The target is human mitochondrial methylmalonyl-CoA epimerase: QVTGSVWNLGRLNHVAIAVPDLEKAAAFYKNILGAQVSEAVPLPEHGVSVVFVNLGNTKMELLHPLGRDSPIAGFLQKNKAGGMHHICIEVDNINAAVMDLKKKKIRSLSEEVKIGAHGKPVIFLHPKDCGGVLVELEQA

The starting antibody Fv, numbered sequentially along each chain, is: VH: EVQLVQSGAEVKKPGASVKVSCKASGYNFTNYIMHWVRQAPGQGLEWIGGIFLLIDRTIYRRKFQGRVTMTADTSTSTVYMELSSLRSEDTAVYYCARLSWPGEAYWGQGTLVTVSS VL: DVQVTQSPSSLSASVGDRVTITCRSSQSLTSIDGKTFLSWYLHKPGKAPQLLIYEASNRASGVPDRFSGSGSGTDFTLTISSLQPEDFATYYCMQLYSLRNTFGQGTKVEIK

Co-folded model of the target and the binder:
Amino acid sequence: QVTGSVWNLGRLNHVAIAVPDLEKAAAFYKNILGAQVSEAVPLPEHGVSVVFVNLGNTKMELLHPLGRDSPIAGFLQKNKAGGMHHICIEVDNINAAVMDLKKKKIRSLSEEVKIGAHGKPVIFLHPKDCGGVLVELEQA
Amino acid sequence: EVQLVQSGAEVKKPGASVKVSCKASGYNFTNYIMHWVRQAPGQGLEWIGGIFLLIDRTIYRRKFQGRVTMTADTSTSTVYMELSSLRSEDTAVYYCARLSWPGEAYWGQGTLVTVSS
Amino acid sequence: DVQVTQSPSSLSASVGDRVTITCRSSQSLTSIDGKTFLSWYLHKPGKAPQLLIYEASNRASGVPDRFSGSGSGTDFTLTISSLQPEDFATYYCMQLYSLRNTFGQGTKVEIK
């Protein structure tokens, strides 16, 4: 048990998958795997379009860039077939988590918590400090 | 055929709450965002919020944050909007709508909520 | 929040007139790939709103050719080329660039 911490890690909120063709990826999950998938939702403020895939215990986000300055455009340039972009894990107190992680010298990609695509406070941790995985923390 | 059928008119006193329902049919209910929009007398259309049904996530206009709650019952394909701490200026016709990009819009018939002493 | 402002607030016109309504946004509604997140609605008392134009310039299904939309970035225009009796209504632009959608204040088109 972590002493002095007033925050707890929660459930896996989602796995984000960058895809070169959103309609084709959504059709694969819907028509081949039989998953429940959402309509495509453009999020131009965040530079992506998203399709949600509900798995019951968690969800997947299929992401496609909206424009060349999209935060995932570089990933797709280097991974043209697409791939796993990040995981998002919930926390019960994101501000306490950020303070505690700073004390433990875990780097974040931004100085401050930001509002994510879901309208919740989020922060991304540097993959070099997370075993090579881009980790997003989201306020539950 | 897509249909959105709302509950009937409500009369409420200030300080009370109202819960308006919107029953959807003709499409895969959970795959779409459901929006709520209102129009007070003499005023324009005002977006209240939306619920991403598949992921059970809500987004509200900031002025309604803390007073509005949107929920769904997937077994009946019904979305609910509850507005609390009612004031006279909340008197309006309330609409549910499926507003799908790029160019699809389906609206409920509207529900008149009257808040009066 | 993204604000949209319409002009004029109201206008009087006769059947057959050309009517122009403008909508101005507090920030660009056009993504870098050229998609524009602005719609126009028609609303009559006692009826649900009706979608007229999506993506700034595309007519929705069943909307007559006299309705056209144009614009990009922050400035948008709805034009009714020859006003008909059924067109007397209130018109709204709506931005959907932000998930917190917003409507303009509306433009009431009245019989002169």

All structures and binding outcomes here are computer predictions, not measurements.

What does VH Thr30Ile + VL Tyr97Arg do, when the threonine only grazes target Gln36, while the tyrosine lies against target Pro44 and Glu45 and hydrogen-bonds to the Pro44 backbone? The pair is predicted to be neutral, so the parent sequence stands. The pose shifts and both new residues make only glancing contact. New hydrogen bonds from VH Asn31 may offset the lost tyrosine contacts.

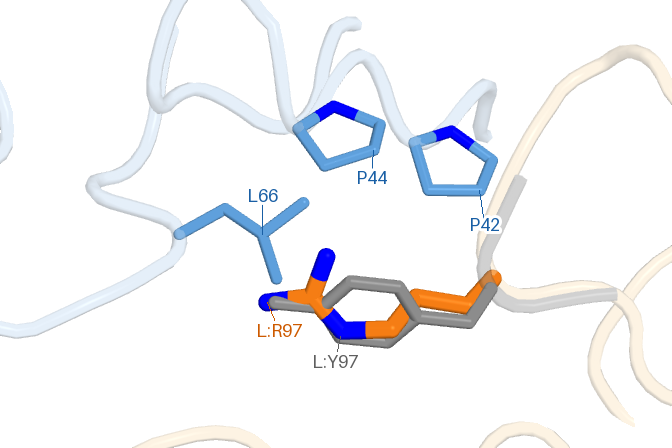
VL Tyr97Arg, with the old side chain (gray) overlaid on the new pose (side chain orange), beside target Pro42, Pro44 and Leu66 (blue). Here and below, any dashes link polar atoms that lie close in one sampled model; the description keeps to bonds found in a majority of the models.

What about VH Asn31Thr + VH Leu54Met? The asparagine hydrogen-bonds to the target backbone at Val37 and Glu39, and the leucine covers target Gln36, Val37, Ser38, Phe52 and Asn54. Predicted binding is stronger, and this variant becomes the parent sequence. In a shifted pose, the threonine rests on Val37 and keeps the Glu39 backbone bond, while the methionine covers the leucine's patch except Val37. Either substitution could be responsible.

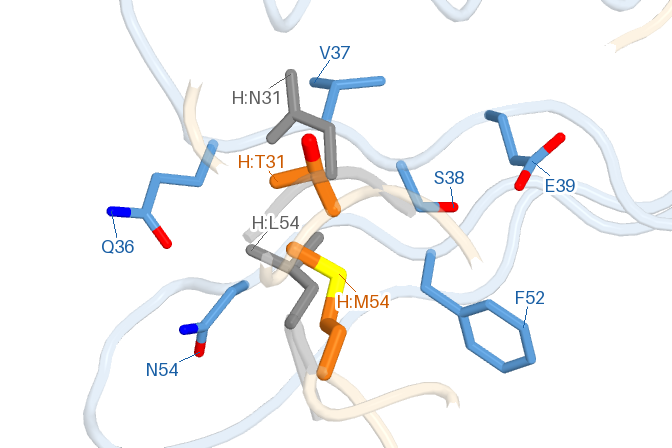
VH Asn31Thr + VH Leu54Met with target Gln36 to Glu39, Phe52 and Asn54.

What if VH Met54Leu alone returns leucine to that patch? The variant is predicted to bind worse. Leucine keeps target Ser38, Phe52 and Asn54 but loses Gln36. Methionine therefore contributes in this background, perhaps because its flexible, unbranched chain follows the surface better.

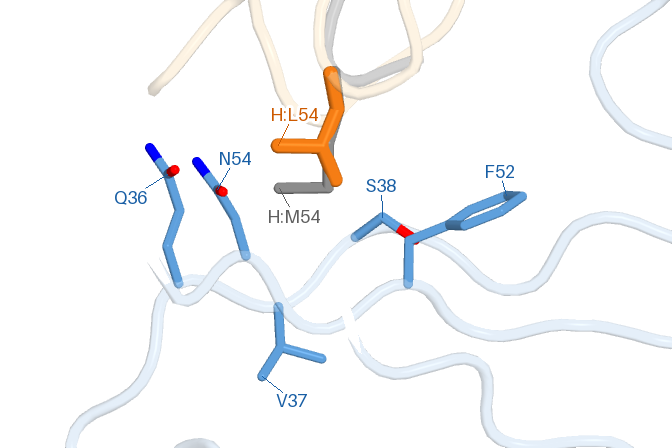
VH Met54Leu with target Gln36, Ser38, Phe52 and Asn54.

VH Ile33 hydrogen-bonds through its backbone to target Glu39, so what does VH Ile33Arg bring? It is predicted to be neutral and is not kept. A salt bridge to Glu39 replaces the backbone bond as the pose moves, apparently an even trade.

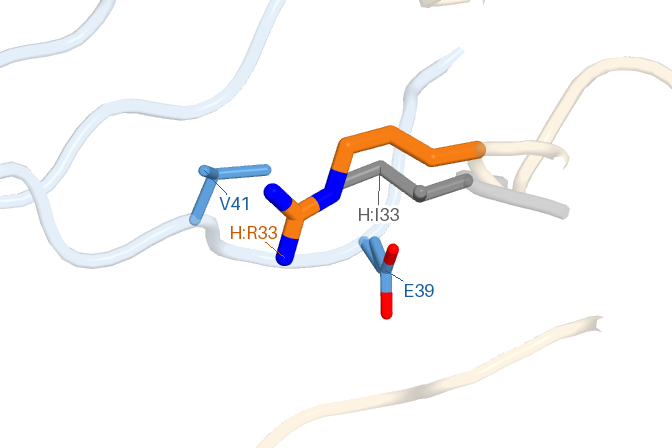
VH Ile33Arg with target Glu39 and Val41.

How does VL Tyr97Glu fare, replacing a ring that now rests on target Pro44 and Leu66? It is predicted to be deleterious. The glutamate gives up that packing and sits near target Glu45, so lost nonpolar contact and charge repulsion may both count.

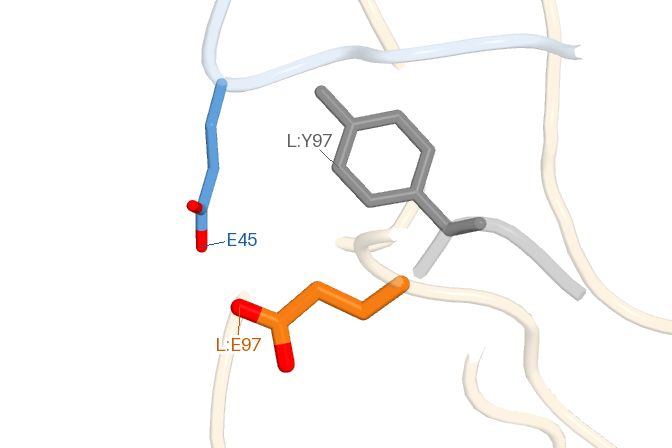
VL Tyr97Glu near target Glu45, with the old binder overlaid on the new pose.

What happens with VH Ile55Trp, where the isoleucine meets target Phe52, Lys59 and His118? Predicted binding is weaker. Tryptophan exchanges Lys59 for target Leu43, and VH Ser100 loses its hydrogen bond to target Glu39. This site may suit a compact side chain.

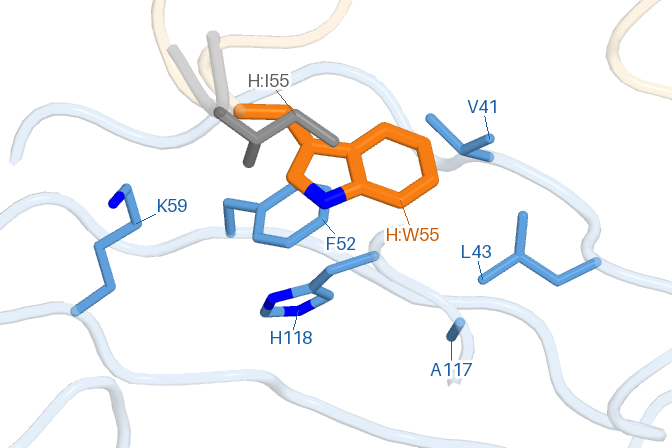
VH Ile55Trp with target Leu43, Phe52, Lys59 and His118.

And VH Ile33His + VL Asp33Asn, changing the backbone partner of target Glu39 and an aspartate that brushes target His64? The variant is predicted to bind far worse. Yet the histidine keeps the backbone bond, adds another hydrogen bond to Glu39 and reaches target Val41, while the asparagine still brushes His64. These contacts do not explain the loss.

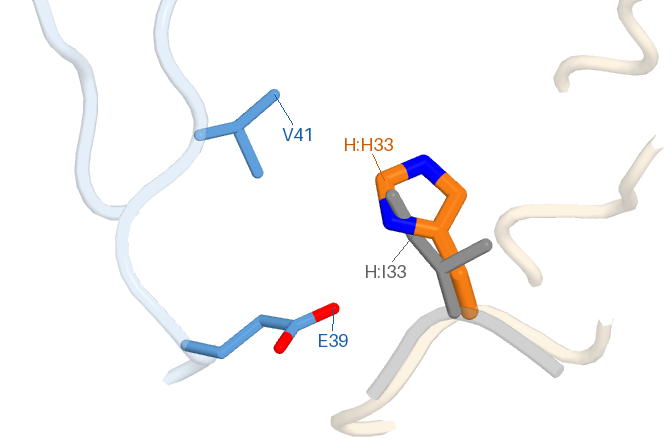
VH Ile33His with target Glu39 and Val41.

What follows from VH Thr31Tyr + VH Ile33Asn, when both old residues hold target Glu39 through their backbones and the threonine also touches target Val37? Predicted binding is far weaker. No reliable pose emerges, so the new contacts are unknown and neither substitution can be singled out.

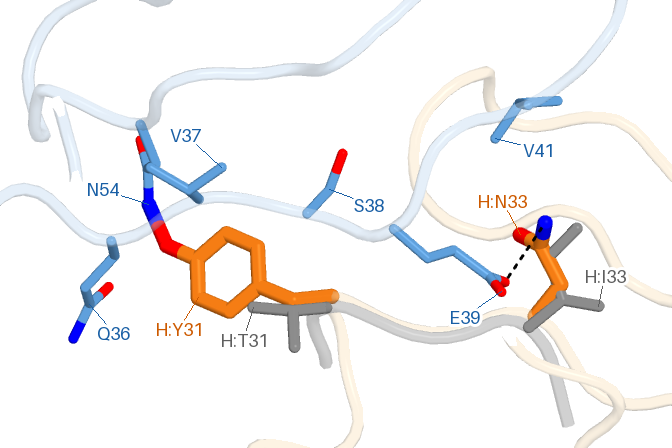
VH Thr31Tyr + VH Ile33Asn with target Gln36 to Glu39, Val41 and Asn54.

Does VH Ile33Leu, which moves a side-chain branch beside the backbone bond to target Glu39, make a difference? It is predicted to be neutral, and isoleucine stays. The bond persists, suggesting that either aliphatic shape can support it.

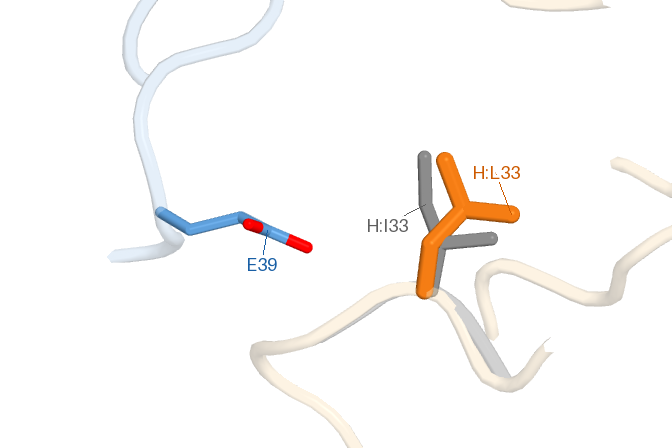
VH Ile33Leu with target Glu39.

How does VH Met54Phe suit the methionine's patch of target Gln36, Ser38, Phe52 and Asn54? It is predicted to be strongly deleterious. The ring adds target Val37 and Val53, but VH Arg57 and VL Ile32 lose their hydrogen bonds to the target backbone. A rigid ring may gain local contact at the expense of how the whole Fv sits.

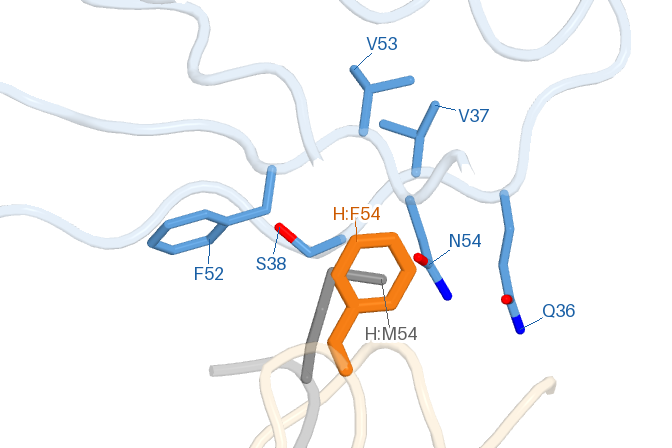
VH Met54Phe with target Gln36 to Ser38 and Phe52 to Asn54.

What does VH Pro102Arg do at a CDR-H3 position with no steady target contact? It is predicted to be neutral, leaving the parent sequence unchanged. The arginine forms a salt bridge with target Glu23 while VL Lys35 loses its own, so one ion pair probably just replaces another.

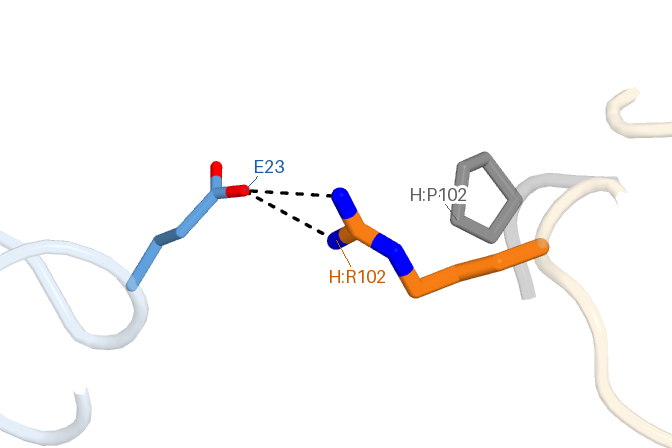
VH Pro102Arg with target Glu23.

What about VH Arg57Asn + VL Ser98Trp? The arginine hydrogen-bonds to the target Ala117 backbone and leans on target His118, and the serine touches target Pro44. The variant is predicted to bind worse. Tryptophan adds contact with target Glu45, but asparagine scarcely reaches His118. Losing the arginine's reach is a plausible cause, though the tryptophan may contribute.

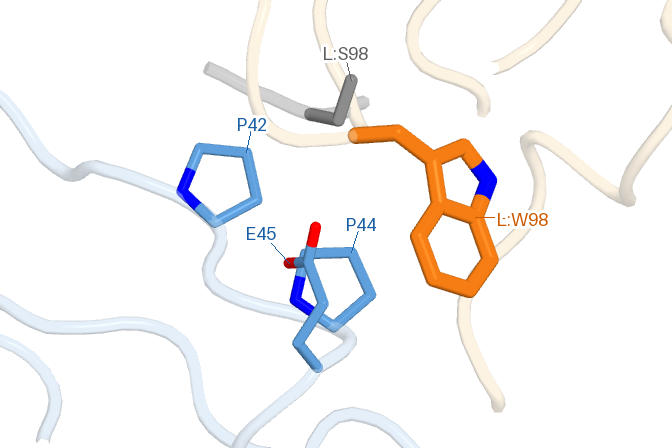
VL Ser98Trp with target Pro42, Pro44 and Glu45.

What does VH Ile33His do alone, beside the backbone bond to target Glu39? Predicted binding is weaker. The bond survives and the ring presses against target Glu39, Val41 and Phe52, but the pose shifts and VH Phe52 loses packing, perhaps through crowding. The larger drop in the earlier pair suggests that VL Asp33Asn adds a cost there.

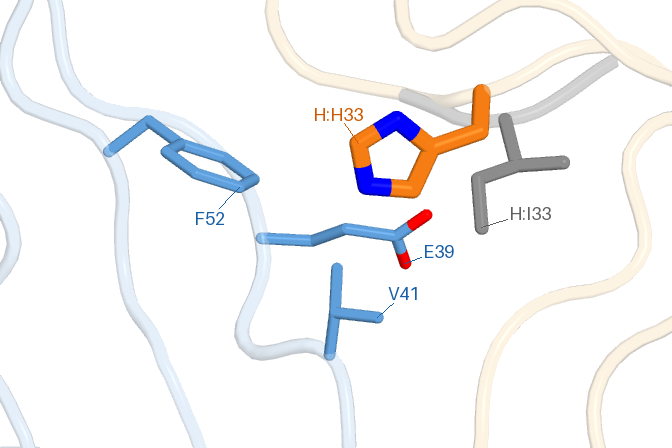
VH Ile33His with target Glu39, Val41 and Phe52.

How does VH Arg57His + VL Ile32Tyr fare, when the arginine holds target Ala117 and His118 and the isoleucine lies along target Leu66, Gly67 and Arg68? It is predicted to be deleterious. Histidine loses the Ala117 bond, and tyrosine keeps a backbone bond to Leu66 but no longer packs against it. Either loss could matter.

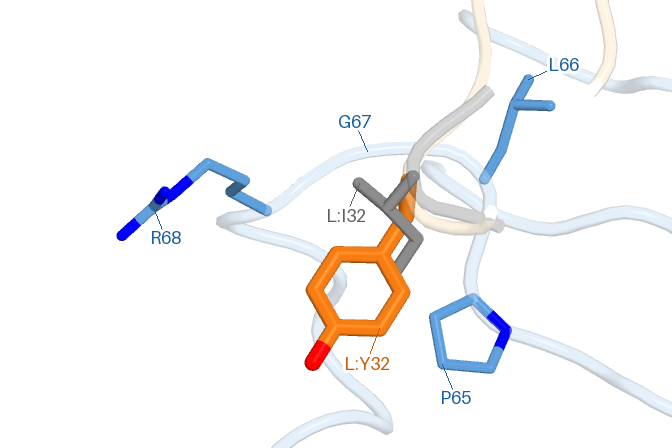
VL Ile32Tyr with target Pro65 to Arg68.

What comes of VH Trp101Lys, where the tryptophan only skims target Glu23? It is predicted to be slightly beneficial and joins the parent sequence. The lysine makes only faint contact with target Glu39, but a positive charge near that carboxylate may suit the site better than a little-used ring.

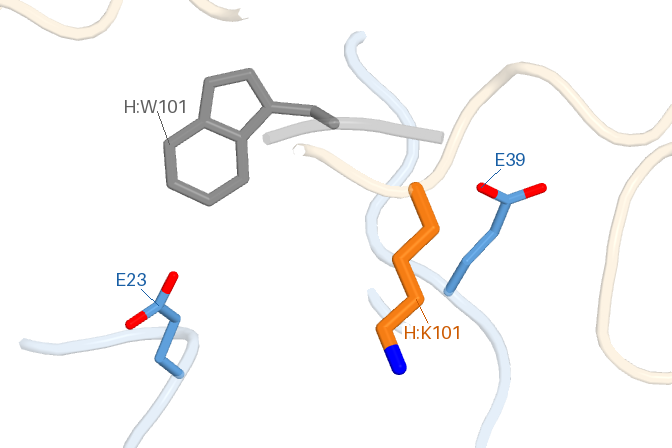
VH Trp101Lys with target Glu23 and Glu39.

Does ring size matter in VL Tyr97Trp, where the tyrosine covers target Pro44 and Leu66? The substitution is predicted to be neutral, and tyrosine stays. Tryptophan covers the same two residues, so either aromatic face seems sufficient.

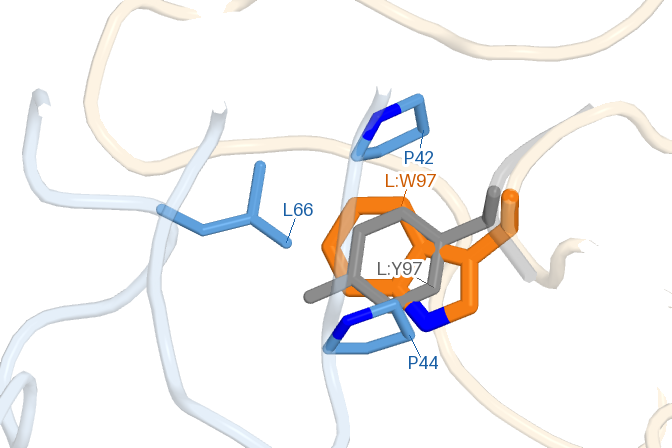
VL Tyr97Trp with target Pro42, Pro44 and Leu66.

What of VH Phe29Ile, at a CDR-H1 position with no lasting target contact? Predicted binding is slightly stronger, and the substitution is carried forward. The isoleucine makes no steady contact either, so the interface offers no explanation, although an effect on loop shape is possible.

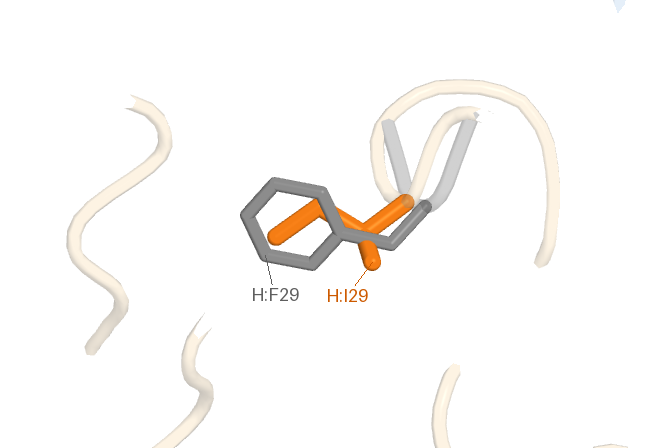
VH Phe29Ile, with no target residue close enough to draw.

What does VH Pro102Arg do in this newer parent sequence, where the proline still lacks a steady target partner? The variant is predicted to bind slightly better and is kept. The arginine has no steady contact itself, but neighboring VH Lys101 now forms a salt bridge with target Glu39 and lies against target Pro42. The benefit seems indirect, which would explain the neutral result beside tryptophan.

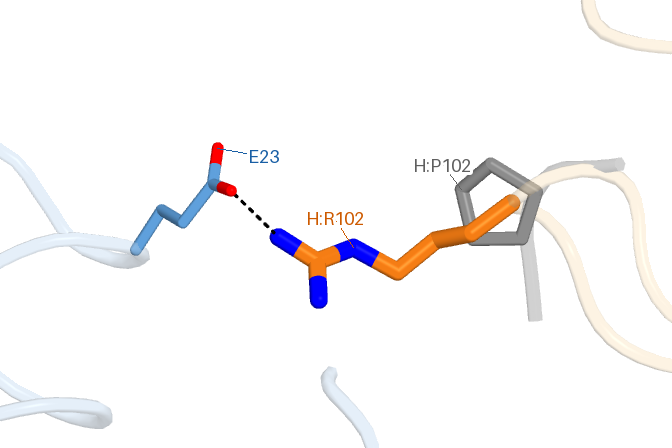
VH Pro102Arg with target Glu23.

The best design overall carries VH Phe29Ile + VH Asn31Thr + VH Leu54Met + VH Trp101Lys + VH Pro102Arg and is predicted to bind far better than the start: VH: EVQLVQSGAEVKKPGASVKVSCKASGYNITTYIMHWVRQAPGQGLEWIGGIFLMIDRTIYRRKFQGRVTMTADTSTSTVYMELSSLRSEDTAVYYCARLSKRGEAYWGQGTLVTVSS VL: DVQVTQSPSSLSASVGDRVTITCRSSQSLTSIDGKTFLSWYLHKPGKAPQLLIYEASNRASGVPDRFSGSGSGTDFTLTISSLQPEDFATYYCMQLYSLRNTFGQGTKVEIK

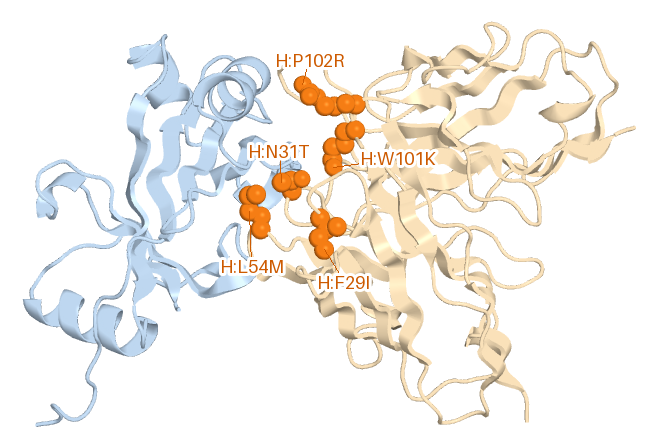
The final complex, with the target pale blue, the binder pale orange and side chains that differ from the start as orange spheres.

So what does this target want from a binder? The predictions favor holding target Glu39 through the backbones of VH Thr31 and VH Ile33, with a salt bridge from VH Lys101 that appears once VH Arg102 sits beside it. VH position 33 accepts isoleucine, leucine or arginine, while histidine is disfavored. Around target Phe52, they favor flexible methionine at VH position 54 and compact isoleucine at VH position 55. The aromatic replacements tried at these two positions weaken predicted binding, even where they add contacts.

VH Arg57, which reaches target Ala117 and His118, and VL Ile32, which lines the target loop around Leu66, look worth keeping, although both are changed only in paired variants. At VL position 97, tyrosine or tryptophan can cover target Pro44 and Leu66, and the predictions argue against a negative charge there, close to target Glu45.